Side-chain edits in a minibinder against a Bacteroidota DUF1330 domain-containing protein

The binder covered a patch of the target, a DUF1330 domain-containing protein from Bacteroidota, where a helical stretch lies beside several strands and a short loop. Phenylalanines, valines, an isoleucine and a proline make much of this surface nonpolar, with charged and polar side chains nearby.

Target sequence: MQEIKFPDITKGQGPVVMLNLIRFKDKKVYFEQYIPAFGQVVKTLGIEGVKVRFVSEVVANIVADEHEQWDEVVLVEYPSAEAFMSIAQSEAYQSIANPLRVAGTAELKLIMTREAGF

Starting binder sequence: QEKRRMADMSKEELREFLREMARIVREKEAEGESDKNAYRDAFEYMVREFGEKDARVLLFKLFSELN

The predicted pose of the binder on its target:
């Protein structure tokens, strides 16, 4: 199980955009079970403002190591770093959604970003 | 039966479709169905209507519409 690392990210302001690089193991589980379960978790926690900014199918991995063969890129906005962490650390996510994510994905990179401003 | 394609929809048609799907999901939830089941049912409908590839994209867009 990939371990979530928690550096000191609570000092940020405003929304964050989570970069998801996904290689699927079982698309049926991911789309039929994980995404619905994630939606339920977010609703149960009362967190608003979680939005998919961009969804794509990877056409080709042009410059990538053999291990880095991704299927999909998704950018998901969270209203804050704290909102992301409260979802990810929640008992509901850990018990209900995360096992389904693990069953559905062969590999996940999850990188927290903020839109570059001027 | 020939399936619909997202590529054949205007941006306005797509937005209207997603709003209607969101309305249906919210209606099911108000009737007591779990959020998880309502999302899954919507996905199954979209698979029948558009095929799996388009339905996967639509599910992500529906999630945004609901949140």
């Amino acid at each position: 199980m990939q371990e979530i690392k928690f550096p000191d990210i609570t000092k940020g302001q405003g929304p964050v955009v989570m970069l998801n690089l996904i290689r699927f193991k079982d698309k049926k589980v991911y789309f039929e079970q994980y995404i619905p379960a994630f939606g339920q978790v977010v609703k149960t926690l009362g967190i608003e403002g979680v939005k998919v900014r961009f969804v794509s199918e990877v056409v080709a991995n042009i410059v990538a190591d053999e291990h880095e063969q991704w299927d999909e890129v998704v950018l998901v906005e969270y209203p804050s770093a704290e909102a992301f962490m409260s979802i990810a650390q929640s008992e509901a996510y850990q018990s209900i959604a995360n096992p389904l994510r693990v069953a559905g994905t062969a590999e996940l990179k999850l990188i927290m970003t903020r839109e570059a401003g001027f | 039966q020939e399936k619909r394609r997202m590529a054949d929809m205007s941006k306005e048609e797509l937005r209207e479709f997603l709003r209607e799907m969101a309305r249906i999901v919210r209606e099911k939830e108000a009737e007591g169905e779990s959020d998880k089941n309502a999302y899954r049912d919507a996905f199954e409908y979209m698979v029948r209507e558009f095929g799996e590839k388009d339905a996967r994209v639509l599910l992500f867009k529906l999630f945004s519409e609901l949140n």

The 67-residue binder met this patch mainly through its second and third helices. Helix 2 ran along the target's helical stretch from Phe31 to Lys43, while helix 3 reached from there to the strands carrying target Val52, Val55 and Val74. All structures and outcomes here are predictions from a structural model, plausible but never verified by measurement. Each edit was made on the working design, the best sequence up to that point, and judged against it.

Design 1. With R56V, the binder was predicted to hold the target less firmly. Arg56, on binder helix 3, had rested against target Phe31, close to the like charge of target Lys27. Valine removed that charge, but the model could not place the variant reliably. Arginine's long stem may have been worth more than the repulsion cost, and it stayed.

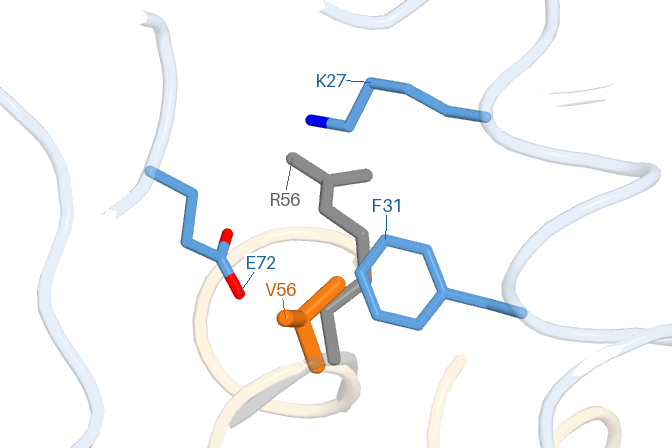
R56V near target Lys27, Phe31 and Glu72, with the old side chain in gray, the new one in orange and target residues in blue. These views use one predicted model apiece and draw its polar contacts as dashes; a bond that most other predictions lack is treated as absent in the text.

Design 2. With F63K, the binder's modelled grip on the target was far worse. Phe63, on helix 3, had lain against target Phe38, Gly39 and Val50, and the lysine variant gave no trustworthy arrangement. Trading a ring for a charge in such nonpolar surroundings probably carried a heavy desolvation cost. Phenylalanine was retained.

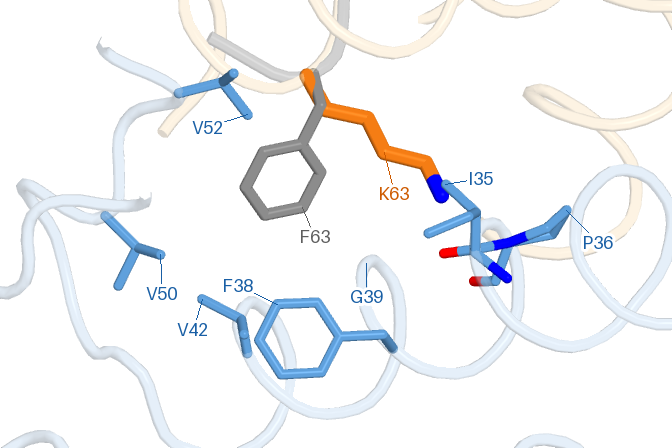
F63K, laid onto the earlier design's pose, among target Ile35, Phe38, Gly39, Val42, Val50 and Val52.

Design 3. The edit was K36A, and predicted affinity was about the same. On helix 2, alanine kept the lysine's contacts with target Pro36 and Gln40, including a main-chain hydrogen bond to Gln40, but lost target Ala37. Elsewhere, binder Asn67 gained a backbone-to-backbone hydrogen bond with target Gly49. The long side chain seemed to add little, and the edit was not kept.

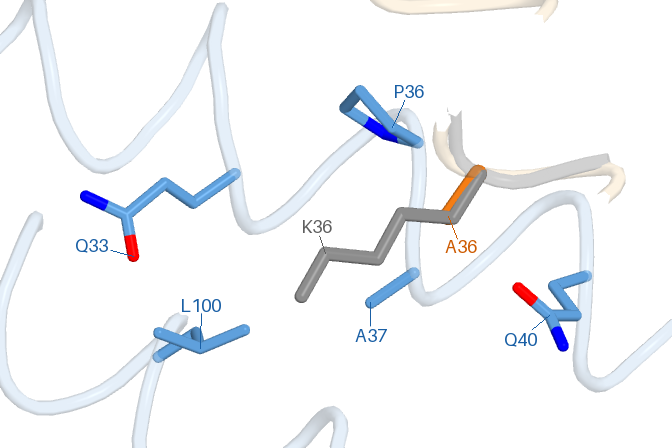
K36A beside target Gln33, Pro36, Ala37, Gln40 and Leu100.

Design 4. With K53R, the binder was expected to hold the target about as firmly. Arginine preserved the salt bridge from helix 3 to target Glu57 and added some packing against it, and binder Asn67 again bonded to target Gly49. Either positive side chain apparently served, so the working design kept lysine.

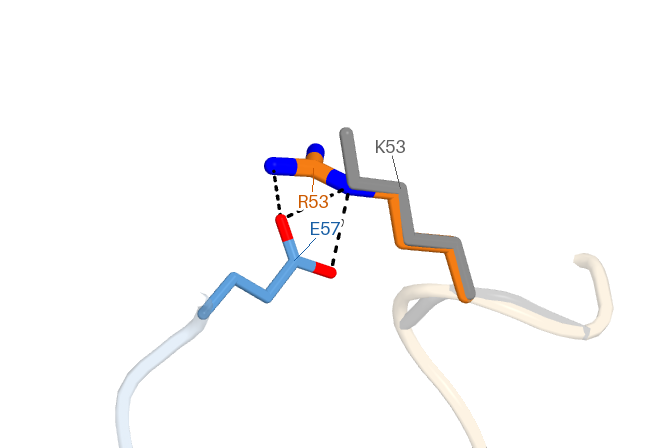
K53R next to target Glu57.

Design 5. With K11R, the computed grip hardly changed. This position on binder helix 1 made no lasting contact with the target as either lysine or arginine, so a swap that conserved the charge presumably had little to act on. The starting sequence remained the working design.

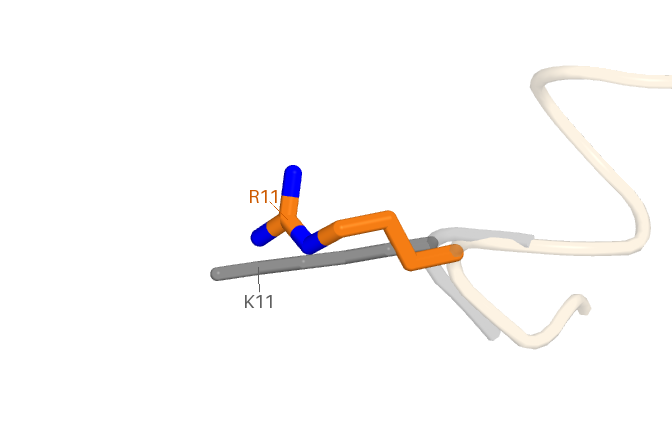
K11R, with no target residue near enough to be drawn.

Design 6. Next came E44R, and predicted affinity improved greatly. Glu44, on helix 2, had no steady partner on the target, whereas arginine formed a salt bridge with target Glu32. The backbone of binder Asp35 also gained a hydrogen bond to target Gln40. The likely benefit was a long, positive side chain replacing an acid within reach of a target acid. E44R entered the working design.

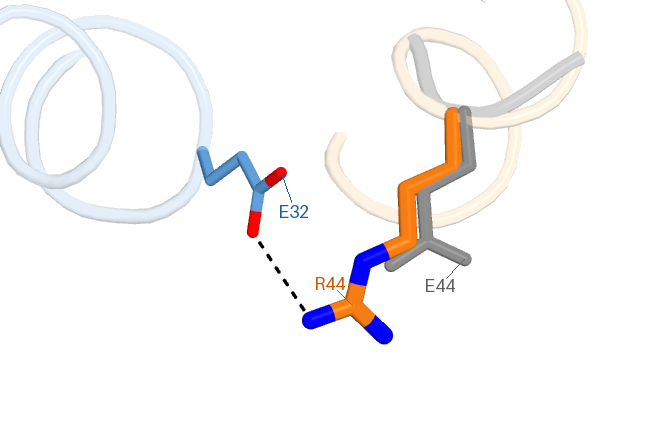
E44R next to target Glu32.

Design 7. With F60Q, the binder held the target less firmly in the model. Phe60, on helix 3, had spanned target Phe31 and the strand residues Val52, Val55 and Val74. Glutamine touched only target Phe31 and Ile35, and binder Asp35 lost a salt bridge with target Lys43. A polar amide was probably a poor cover for the valines, and the ring stayed.

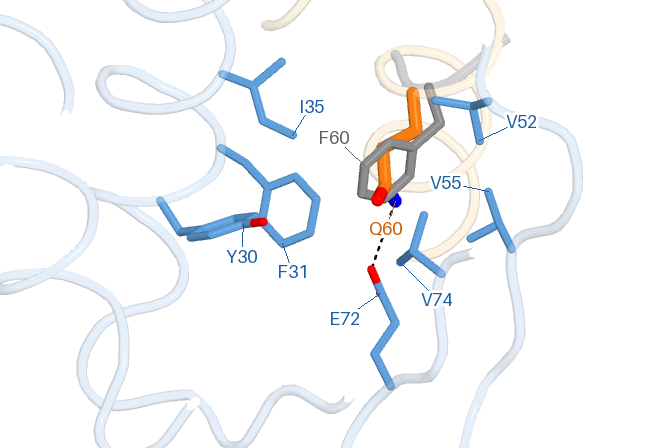
F60Q among target Phe31, Ile35, Val52, Val55 and Val74.

Design 8. With S64Y, the binder was predicted to grip the target far worse. Ser64, near the end of helix 3, had hydrogen-bonded to the backbone of target Val52. The tyrosine variant could not be positioned with any certainty, so it is only an inference that the ring was too large for such a close approach. The edit was dropped.

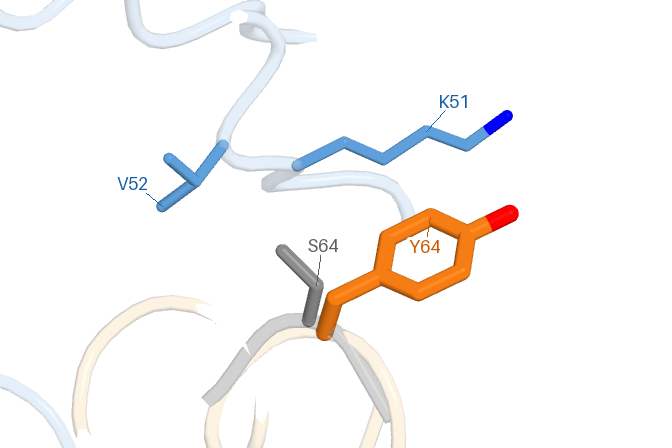
S64Y beside target Lys51 and Val52.

Design 9. The edit was D35T, and computed affinity improved greatly. On helix 2, threonine kept the aspartate's packing against target Gln40 and its main-chain hydrogen bond to that residue, but gave up target Lys43, salt bridge included. These contacts do not explain the gain, though a small neutral residue may have been cheaper to bury than a carboxylate. D35T joined E44R in the working design.

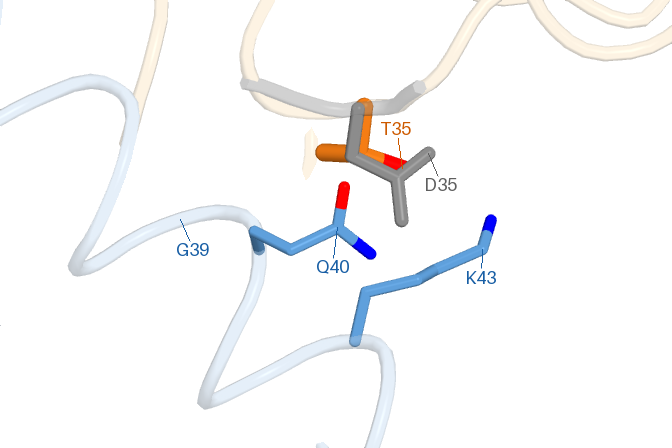
D35T beside target Gly39, Gln40 and Lys43.

Design 10. With S64V, the binder was predicted to hold the target far less firmly. Serine had been touching target Lys51 as well as bonding to the backbone of target Val52, while valine merely leaned on Val52. Binder Phe60 picked up target Ile35, and binder Asn67 lost the bond to target Gly49 that the working design now had. Valine's side chain cannot hydrogen-bond, which probably mattered, and serine stayed.

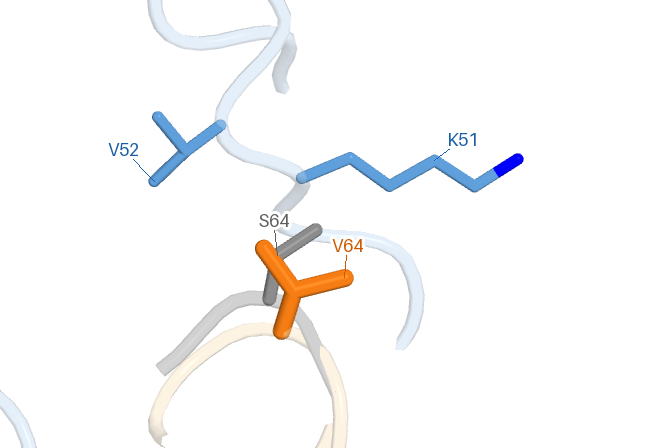
S64V beside target Lys51 and Val52.

Design 11. With K36M, the modelled grip was about the same. Methionine reproduced the lysine's contacts with target Pro36, Ala37 and Gln40, main-chain hydrogen bond included, and binder Arg40 gained a bond to the backbone of target Glu32. The lysine's charge therefore looked dispensable, but the working design was left as it was.

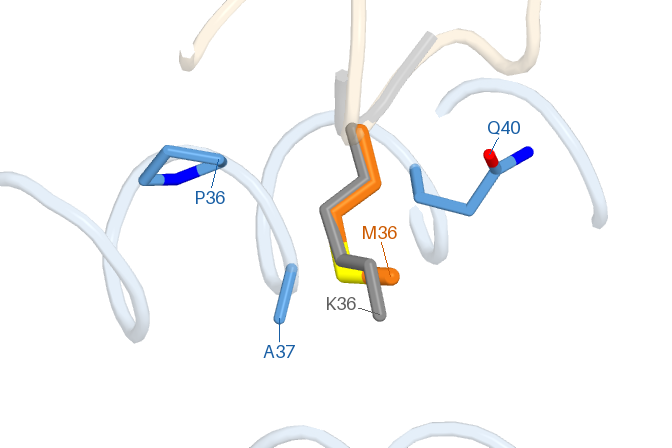
K36M beside target Pro36, Ala37 and Gln40.

Design 12. K36A came up again, now alongside E44R and D35T, and predicted affinity was roughly maintained. Alanine lost the packing against target Ala37 and Gln40 but still touched target Pro36 and kept the main-chain bond to Gln40. Binder Arg40 again reached the backbone of target Glu32. A bond made by the main chain would help explain this tolerance. The edit was not carried forward.

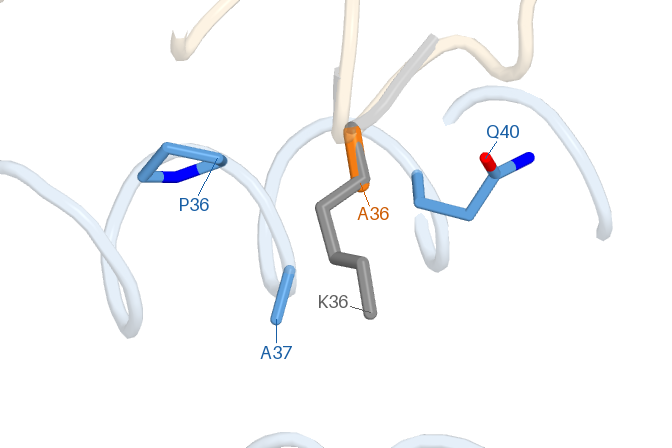
K36A beside target Pro36, Ala37 and Gln40.

Design 13. With Y39L, the binder was computed to hold the target about as firmly. Tyr39, on helix 2, had covered target Pro36 and Gly39, and leucine reached only the proline. Binder Arg44 added packing against target Glu32, while binder Asn67 lost its bond to target Gly49. The aromatic ring seemed optional, though with nothing gained it stayed.

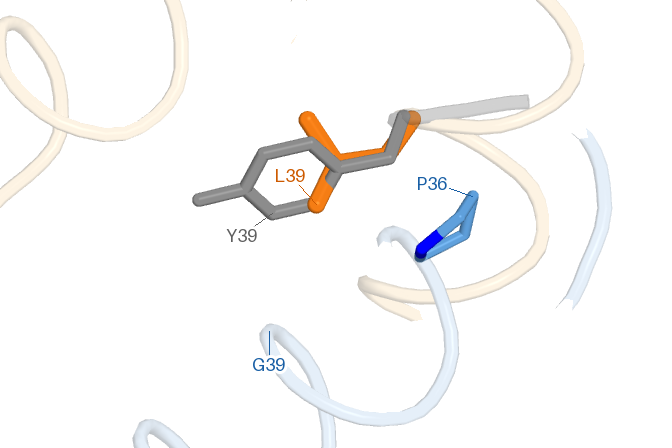
Y39L beside target Pro36 and Gly39.

Design 14. With T35Q, the predicted grip was far worse. Glutamine touched target Gln40 and Lys43 but lost the main-chain hydrogen bond to Gln40, and binder Arg40 shifted from target Pro36 to Glu32. The longer side chain may have disturbed the seating of helix 2. Since aspartate and glutamine both reached target Lys43 and both trailed threonine, that reach brought no evident reward. Threonine was retained.

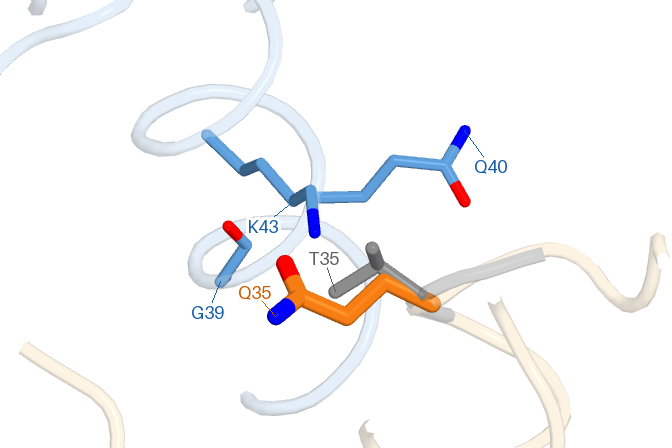
T35Q beside target Gly39, Gln40 and Lys43.

Design 15. The edit was S64N, and modelled affinity improved. Asparagine kept serine's contact with target Lys51 and its hydrogen bond to the backbone of target Val52, and added packing against Val52, although binder Asn67 lost its bond to target Gly49. Set beside valine and tyrosine, this suggested a site for a compact side chain able to bond to the strand. S64N was carried forward.

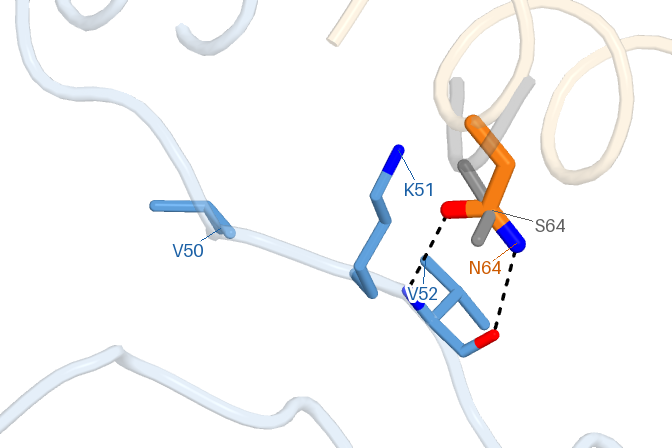
S64N beside target Val50, Lys51 and Val52.

Design 16. With Y39V, the binder was expected to hold the target about as firmly. Valine, like leucine, kept target Pro36 and let go of target Gly39, and binder Asn67 lost a main-chain hydrogen bond to target Lys51. Modest nonpolar cover for the proline appeared to be enough. The working design did not change.

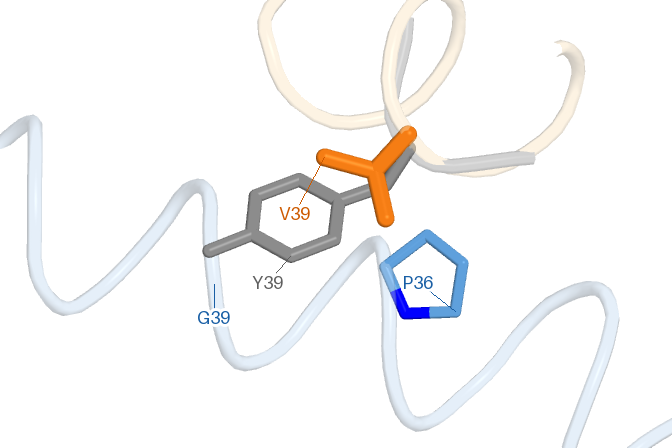
Y39V beside target Pro36 and Gly39.

Design 17. With R40L, the binder gripped the target about the same in the model. Arg40, on helix 2, had lain against target Glu32 and Pro36. Leucine kept only Glu32, while binder Lys36 gained a contact with target Gln33. This arginine seemed to offer mostly replaceable packing, with little owed to its charge. The edit was not kept.

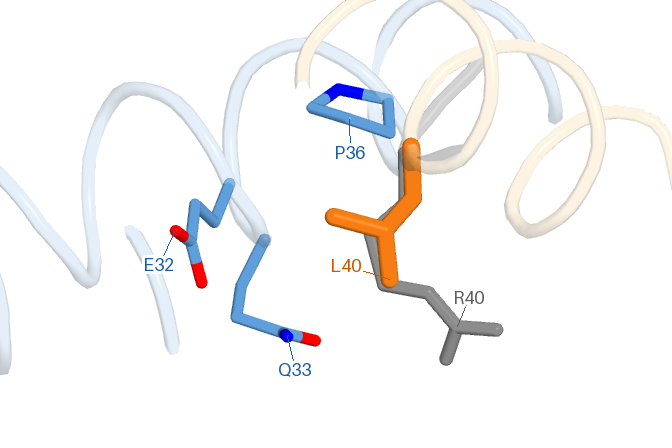
R40L beside target Glu32, Gln33 and Pro36.

Design 18. The edit was F63Y, and predicted affinity worsened. Tyrosine stayed against target Phe38 and Val50 and added a hydrogen bond to the Val50 backbone, but lost the phenylalanine's contacts with target Gly39 and Val52. Accommodating the hydroxyl probably shifted the ring at a cost the new bond did not repay. Phenylalanine stayed.

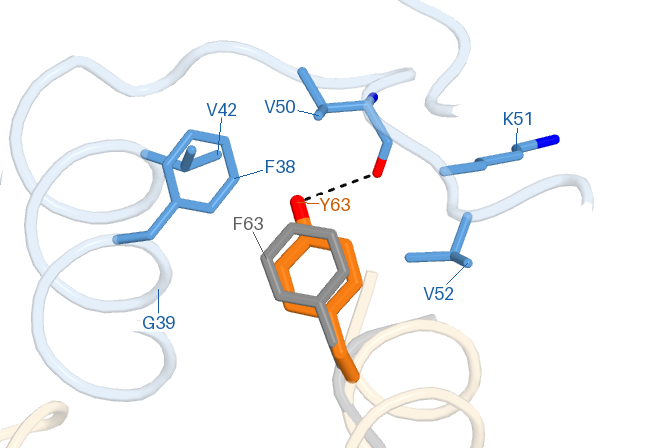
F63Y among target Phe38, Gly39, Val42, Val50, Lys51 and Val52.

The best design overall was Design 15, which combined D35T, E44R and S64N. It was predicted to bind far better than the start, and its interface was modelled with confidence.

Final binder sequence: QEKRRMADMSKEELREFLREMARIVREKEAEGESTKNAYRDAFRYMVREFGEKDARVLLFKLFNELN

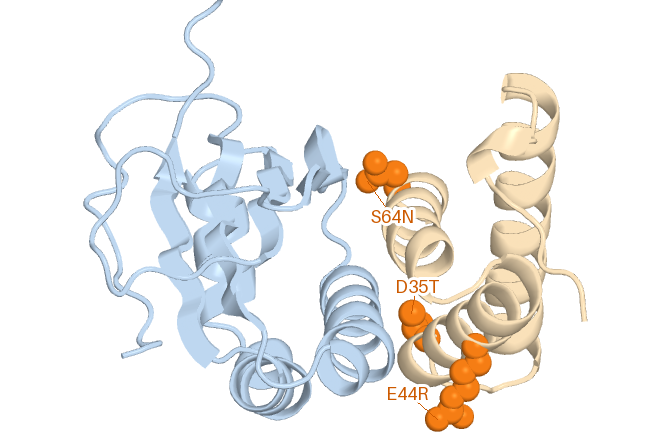
The whole final complex, with the target in pale blue, the binder in pale orange and the side chains changed by D35T, E44R and S64N as orange spheres.

The predictions favored a binder anchored by helix 3, with Phe60 covering target Phe31 and the strand valines, and Phe63 against target Phe38, Gly39, Val50 and Val52. More polar replacements for these rings fared worse, even tyrosine at 63. Binder position 64 did best with a compact hydrogen-bonding partner for the backbone of target Val52, asparagine ahead of serine, and position 56 preferred arginine to valine despite the nearby positive charge.

On helix 2, the predictions favored arginine at 44 to pair with target Glu32, and small, neutral threonine at 35 against target Gln40. Binder positions 36, 39 and 40 tolerated the nonpolar replacements tried, and 53 paired with target Glu57 as either lysine or arginine. The choices the model most disfavored were lysine at 63, valine or tyrosine at 64, aspartate or glutamine at 35, and glutamate at 44.